Nanobody edits against ferrous iron transport protein A

The target was ferrous iron transport protein A from Gemmataceae, possibly one domain of the full protein: MVLPLDMLQAGEWGEVAEIAGQSPLLQRLAEMGLRTGCRIRMVQPGTPCLLDLGGCKLCLRADDCSHIYVRVVSPCNR

The starting nanobody was: QVQLQESGGGLVQAGGSLRLSCAASGRTDSIYLIGWFRQAPGKEREFVAAILWERGNTKYVDSVKGRFTISRDNSKNTVYLEMNSLKPEDTAVYYCGALLDYRRRPTEPGAYDYWGQGTQVTVSS

In silico complex, binder last:
Amino acid sequence: MVLPLDMLQAGEWGEVAEIAGQSPLLQRLAEMGLRTGCRIRMVQPGTPCLLDLGGCKLCLRADDCSHIYVRVVSPCNR
Amino acid sequence: QVQLQESGGGLVQAGGSLRLSCAASGRTDSIYLIGWFRQAPGKEREFVAAILWERGNTKYVDSVKGRFTISRDNSKNTVYLEMNSLKPEDTAVYYCGALLDYRRRPTEPGAYDYWGQGTQVTVSS
């Protein structure tokens, strides 16, 4: 089951399943590594969303988050 | 093929609480997400909160975050909107909608396939 990225709860991990639509920001994020198969964590949901991609914090607006669809995945065990 | 019925609206003083219900019937297995919207007189229908039917993940408009809670009863086809710390600005007709296609945006009223008839919430100062 896929859900919009901005509907992850704080602390949940998502694996990017689909990126719908096109915008200049989505193109830039894809070039920076936000693409199908990458794992991303919701740090703080809201408008904007605070996300963690490979240790790098990203702040995305709701419009941008709603174009990215993820599957919830289990967090890595420590 | 999905029918929705809201209930639980009423008159309450500012600072008070209400719990709205959205009972779904028919082909409820086709529901992807339930959304709550509200419409004040002279305004357009605006997004309040949404919940994924299966997973229960939620989304809220910022103005209600921390005050409203959307939930689903696992044993019933019913979604609730618990509204606390109500303000006069929350006065509106509240509608629940069923969204069937995950590609449509849950904040857009045009994305929803079925609607209830609405329940009035009035918050007096």

The site combined the target's N-terminal stretch, from Met1 to Met7, with nearby strand residues Glu12, Glu18, Tyr69 and Val72 and the helical pair Ser66 and His67. The binder's CDR1 and CDR2 lay mainly along the N-terminal stretch, while CDR3 reached toward target Glu18 and Tyr69. Residues are numbered sequentially along each chain, without an antibody numbering scheme. All structures and effects described here were predicted by computation, and none was measured in an experiment. Each trial was compared with the best design up to that point, called the template.

Trial 1 looked at R105Y in CDR3, and the predicted call was little change in binding. The binder's arginine had hydrogen bonded to target Ser66 and His67. Tyrosine instead lay against target Pro4 and Ser66 and made a hydrogen bond to Asp6. One set of contacts seems to have paid for the loss of the other, and the template kept Arg105.

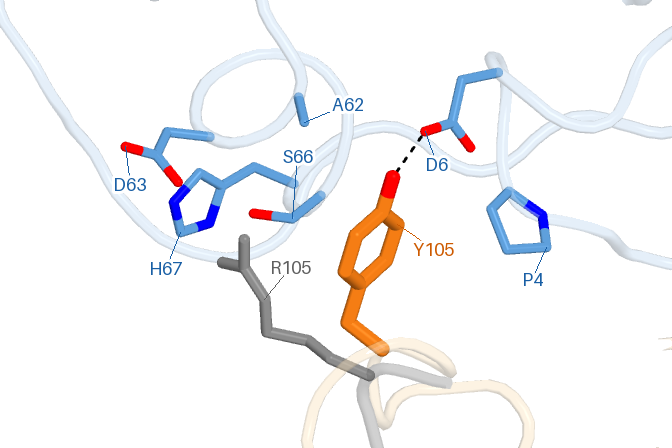
R105Y near target Pro4, Asp6, Ser66 and His67, with the old side chain in gray, the new one in orange and target residues in blue. In every panel, a dashed line is a polar contact in that particular model; the description keeps to bonds found in a majority of the models.

In trial 2, Y102W in CDR3 likely favored complex formation. The binder's tyrosine had rested on target Val2 and Tyr69 and hydrogen bonded to Glu18. Tryptophan kept the first two contacts but gave up the hydrogen bond, and binder Glu54 lost touch with target Met1. The contacts alone did not explain the gain, though a larger ring may cover the valine and tyrosine more fully. Trp102 entered the template.

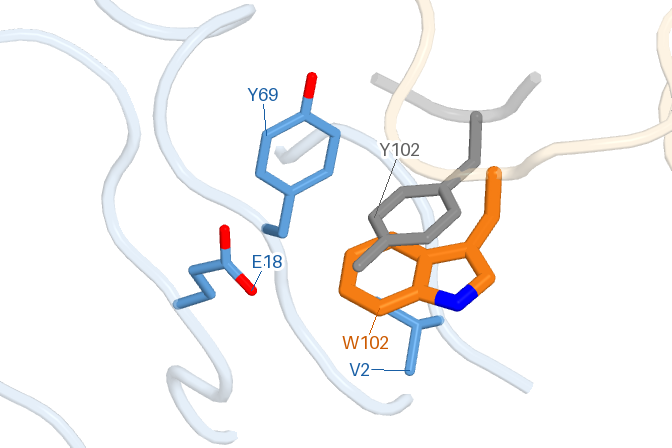
Y102W with target Val2, Glu18 and Tyr69.

Following Y32F in trial 3, predicted binding was sharply reduced. Binder Tyr32, in CDR1, had made a hydrogen bond to the backbone of target Val2. Phenylalanine lacks the hydroxyl and simply leaned on target Met1 and Leu3, while binder Lys59 added packing against target Asp6. A bond to the backbone can hold a chain end in register, which probably mattered more than the added packing. Tyr32 stayed.

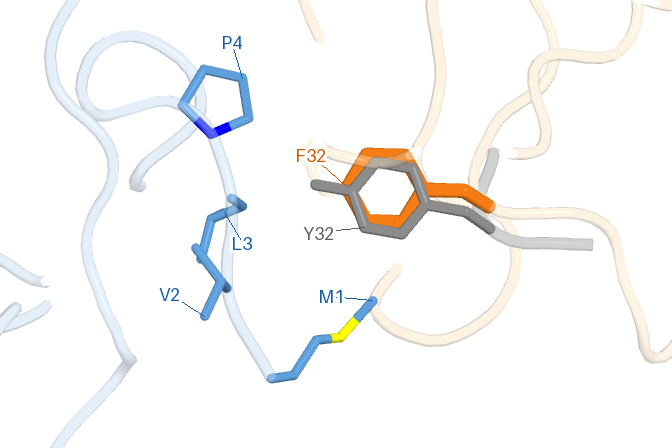
Y32F beside target Met1, Val2, Leu3 and Pro4.

Trial 4 examined T58V in CDR2, with essentially no effect predicted on binding. Threonine and valine are similar in shape, and each only grazed target Met7, so the lost hydroxyl apparently had little work to do at the interface. Binder Glu54 regained its contact with target Met1, but the template was unchanged.

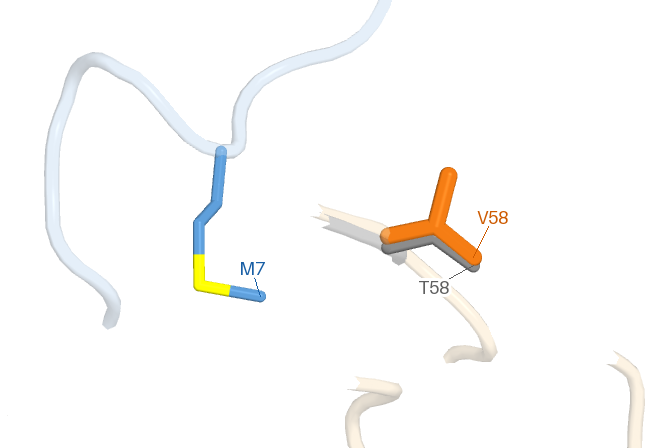
T58V and target Met7.

T58Q, in trial 5, likely left complex formation about where it was. The longer, polar glutamine also did no more than brush target Met7, and binder Glu54 again reached target Met1. With three side chains faring alike, binder position 58 appeared to be peripheral. Threonine was retained.

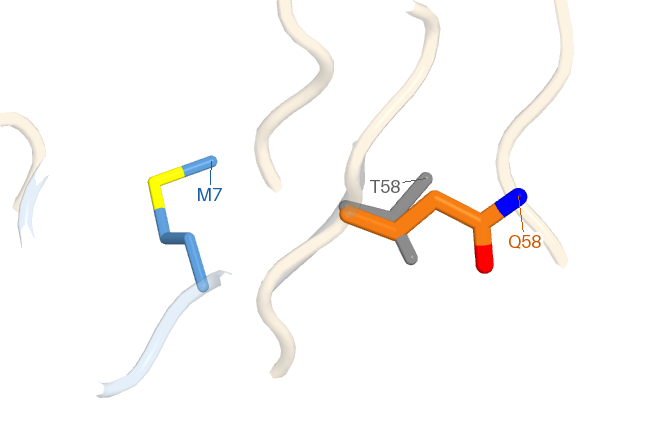
T58Q and target Met7.

After L33S in trial 6, modelled binding fell steeply. Binder Leu33, in CDR1, had sat against target Met7, a natural pairing of two nonpolar side chains. With serine there was no reliable model of the complex, so new contacts could not be read. A small polar residue would plausibly leave the methionine poorly covered, or disturb the binder's own loop packing. The template kept leucine.

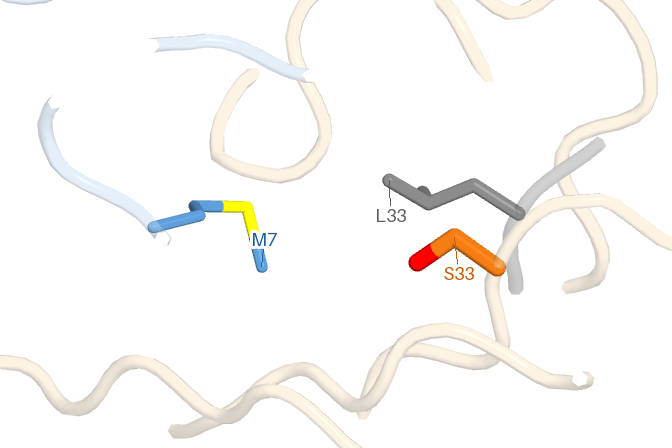
L33S with target Met7.

Trial 7 tested P106L in CDR3, and the prediction was enhanced binding. The binder's proline had made only glancing contact with target Met7, whereas leucine reached target Pro4 and settled against it. Neighboring binder Arg105 also gained a hydrogen bond to the backbone of target Ser66. The benefit may have come from the new nonpolar contact, from freeing the loop of proline's constraint, or from both. Leu106 joined Trp102 in the template.

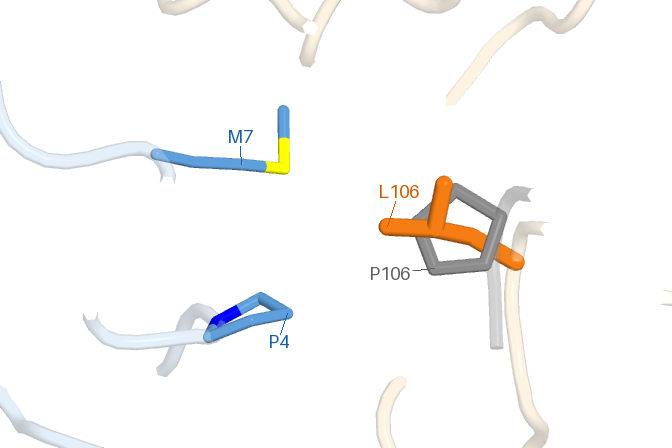
P106L near target Pro4 and Met7.

In trial 8, W102Y likely disfavored complex formation, and by a wide margin. In this template the binder's tryptophan lay against target Val2, Glu18 and Tyr69. Tyrosine touched all three and restored the hydrogen bond to Glu18, but binder Arg105 lost its bond to the target Ser66 backbone and its contact with His67. This agreed with trial 2 and suggested that the larger ring was worth more than the hydrogen bond, perhaps partly by steadying CDR3. Trp102 remained.

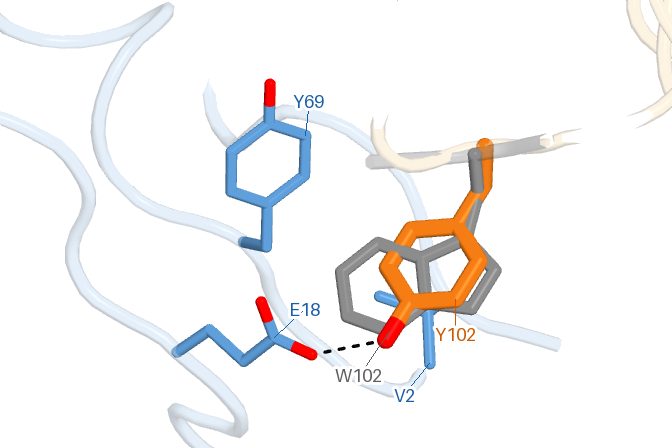
W102Y with target Val2, Glu18 and Tyr69.

Following W102F in trial 9, computed binding was greatly reduced. Phenylalanine still met target Val2 and Tyr69 but no longer Glu18. Binder Arg105 lost its bond to the target Ser66 backbone, and binder Leu106 shifted from target Pro4 to Met7. Both smaller rings had now altered contacts farther along CDR3, so aromatic character alone seemed insufficient. The template kept tryptophan.

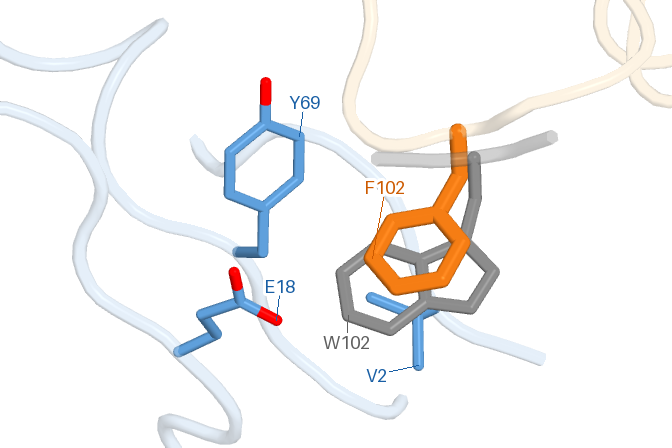
W102F with target Val2, Glu18 and Tyr69.

Trial 10 looked at R105L, and the predicted call was much weaker binding. The binder's arginine had hydrogen bonded to both the side chain and the backbone of target Ser66 and rested on His67. Leucine hardly reached Ser66. Since tyrosine had been tolerated, albeit on the starting design, the position may have needed reach and a hydrogen-bonding tip more than a positive charge. Arg105 stayed.

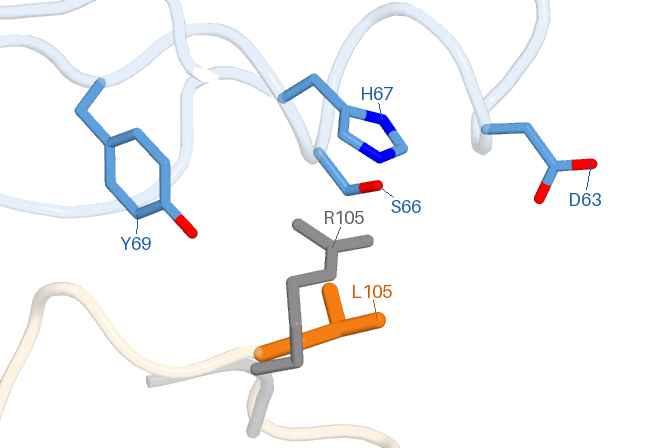
R105L near target Asp63, Ser66, His67 and Tyr69.

Y32F, repeated in trial 11 on the template containing Leu106, likely disfavored complex formation strongly. Phenylalanine kept the tyrosine's contacts with target Met1 and Val2 and added Leu3, but the hydrogen bond to the Val2 backbone was gone. Binder Leu33 came away from target Met7, and binder Asn57 stopped packing on target Leu3 and Met7, although binder Leu106 picked up Met7. The hydroxyl thus seemed to help position the target's N-terminal stretch for other binder residues. It was retained.

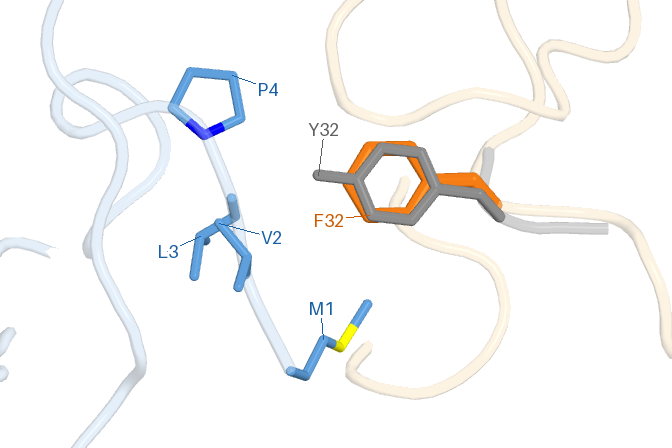
Y32F beside target Met1, Val2, Leu3 and Pro4.

After R55P in trial 12, predicted binding was reduced. Binder Arg55, in CDR2, had formed a salt bridge with target Glu12 and lain against Val72. Proline, short and uncharged, touched only target Met1. Binder Leu33 and Leu106 also lost their contacts with target Met7 and Pro4, respectively. The missing salt bridge was a likely cause, though proline could also have reshaped the loop. The template kept arginine.

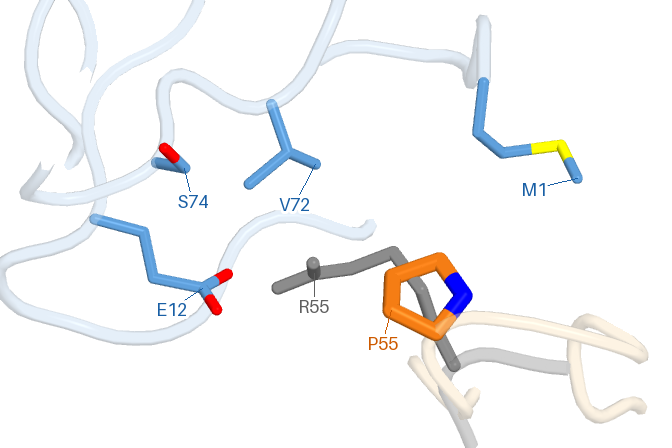
R55P near target Met1, Glu12, Val72 and Ser74.

Trial 13 examined K59D in CDR2, and a large loss of binding was predicted. The binder's lysine had paired its charge with target Asp6 and lain alongside Met7. The aspartate variant gave no trustworthy docked arrangement. Reversing the charge presumably replaced attraction to Asp6 with repulsion, while the shorter side chain offered less to the methionine. Lys59 stayed.

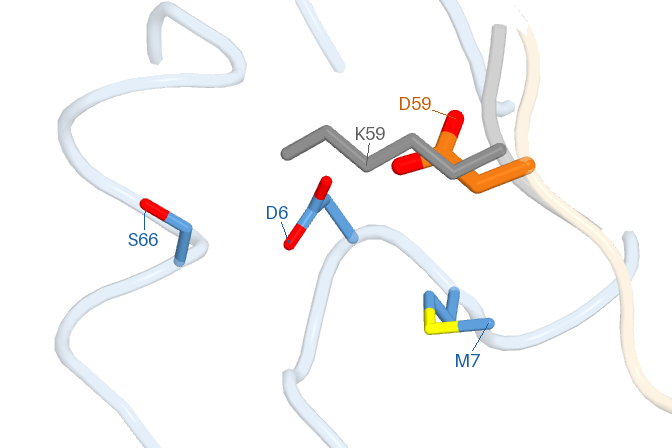
K59D near target Asp6, Met7 and Ser66.

In trial 14, G56S in CDR2 likely favored complex formation. The binder's glycine had made no consistent contact with the target. Serine formed a hydrogen bond to target Gln9, and binder Leu52 gained contact with target Met1. A small hydroxyl side chain evidently could reach this polar loop residue without displacing its neighbors. Ser56 was carried into the template.

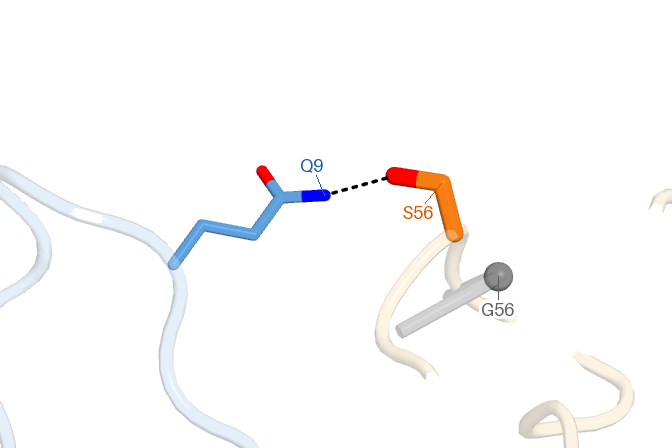
G56S and target Gln9.

Following R55H in trial 15, modelled binding was reduced. Histidine kept the arginine's contact with target Met1 but lost Val72 and the salt bridge to Glu12. It is shorter than arginine and mostly neutral at physiological pH. Two quite different replacements had lost these same target partners, which pointed to length and positive charge as the useful features. Arg55 remained.

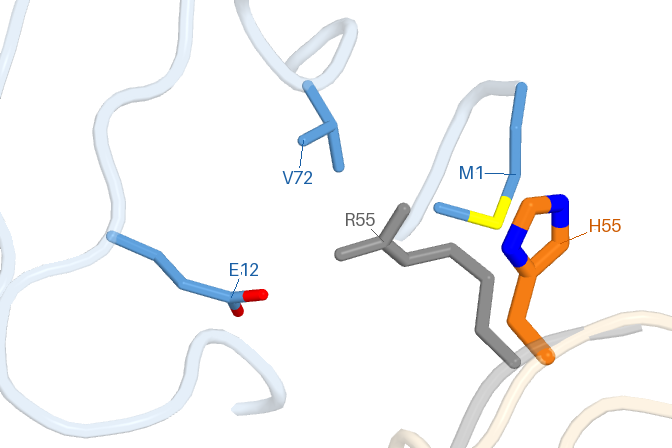
R55H near target Met1, Glu12 and Val72.

Trial 16 looked at Y32F on the template containing Ser56, and the predicted call was much weaker binding. Once more the ring lay against target Met1, Val2 and Leu3 without the backbone hydrogen bond. Binder Asp62 gained a hydrogen bond to target Thr47, the backbone of binder Arg103 gained one to target Tyr69, and binder Leu106 reached target Met7. Meanwhile, binder Leu33 lost target Met7, binder Trp102 lost target Glu18, and binder Arg105 lost the target Ser66 backbone. The surrounding changes differed among the three templates, but the missing hydroxyl bond was common to all. Tyr32 was kept.

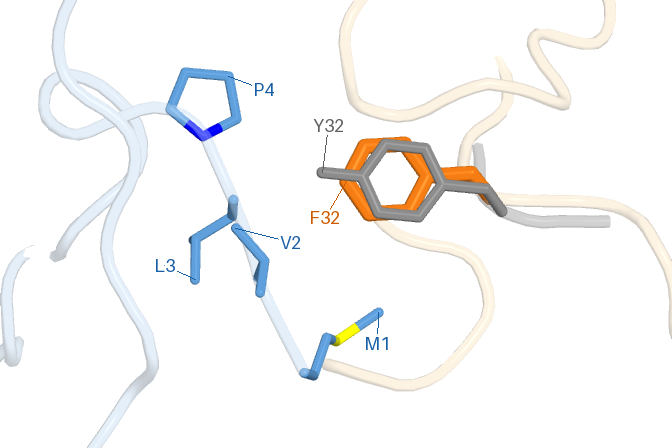
Y32F beside target Met1, Val2, Leu3 and Pro4.

The best design overall carried Y102W, P106L and G56S. It had a confidently modelled interface and was predicted to bind far better than the starting nanobody: QVQLQESGGGLVQAGGSLRLSCAASGRTDSIYLIGWFRQAPGKEREFVAAILWERSNTKYVDSVKGRFTISRDNSKNTVYLEMNSLKPEDTAVYYCGALLDWRRRLTEPGAYDYWGQGTQVTVSS

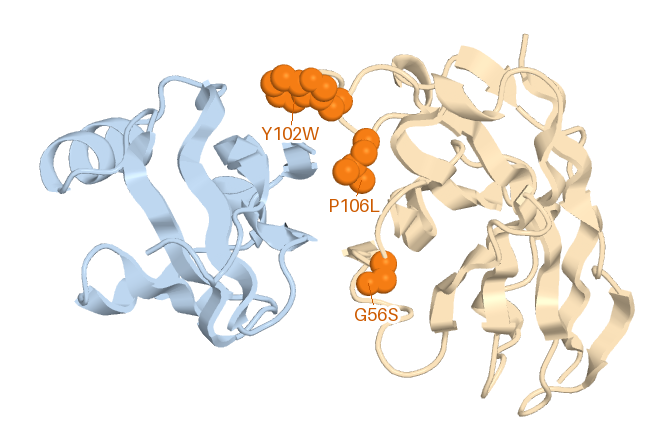
The whole final complex, with the target in pale blue, the binder in pale orange and the side chains that differ from the start as orange spheres.

The predictions favored a binder that held the target's N-terminal stretch with both a backbone hydrogen bond and nonpolar cover: Tyr32 bonding to target Val2, Leu33 against target Met7 and Leu106 against target Pro4. They favored tryptophan at binder position 102, across target Val2, Glu18 and Tyr69. Around these, long positive side chains at binder positions 55 and 59 suited target Glu12 and Asp6, serine at 56 suited target Gln9, and a long hydrogen-bonding side chain at 105 suited the area around target Ser66. Binder Leu52, Glu54, Asn57 and Arg103 also contacted the target but were never varied, while position 58 tolerated both replacements tried. The predictions argued against removing the hydroxyl at binder position 32, putting a small polar residue at 33, shrinking the ring at 102, using a short nonpolar side chain at 105, or giving up the positive charge at 55 or reversing it at 59.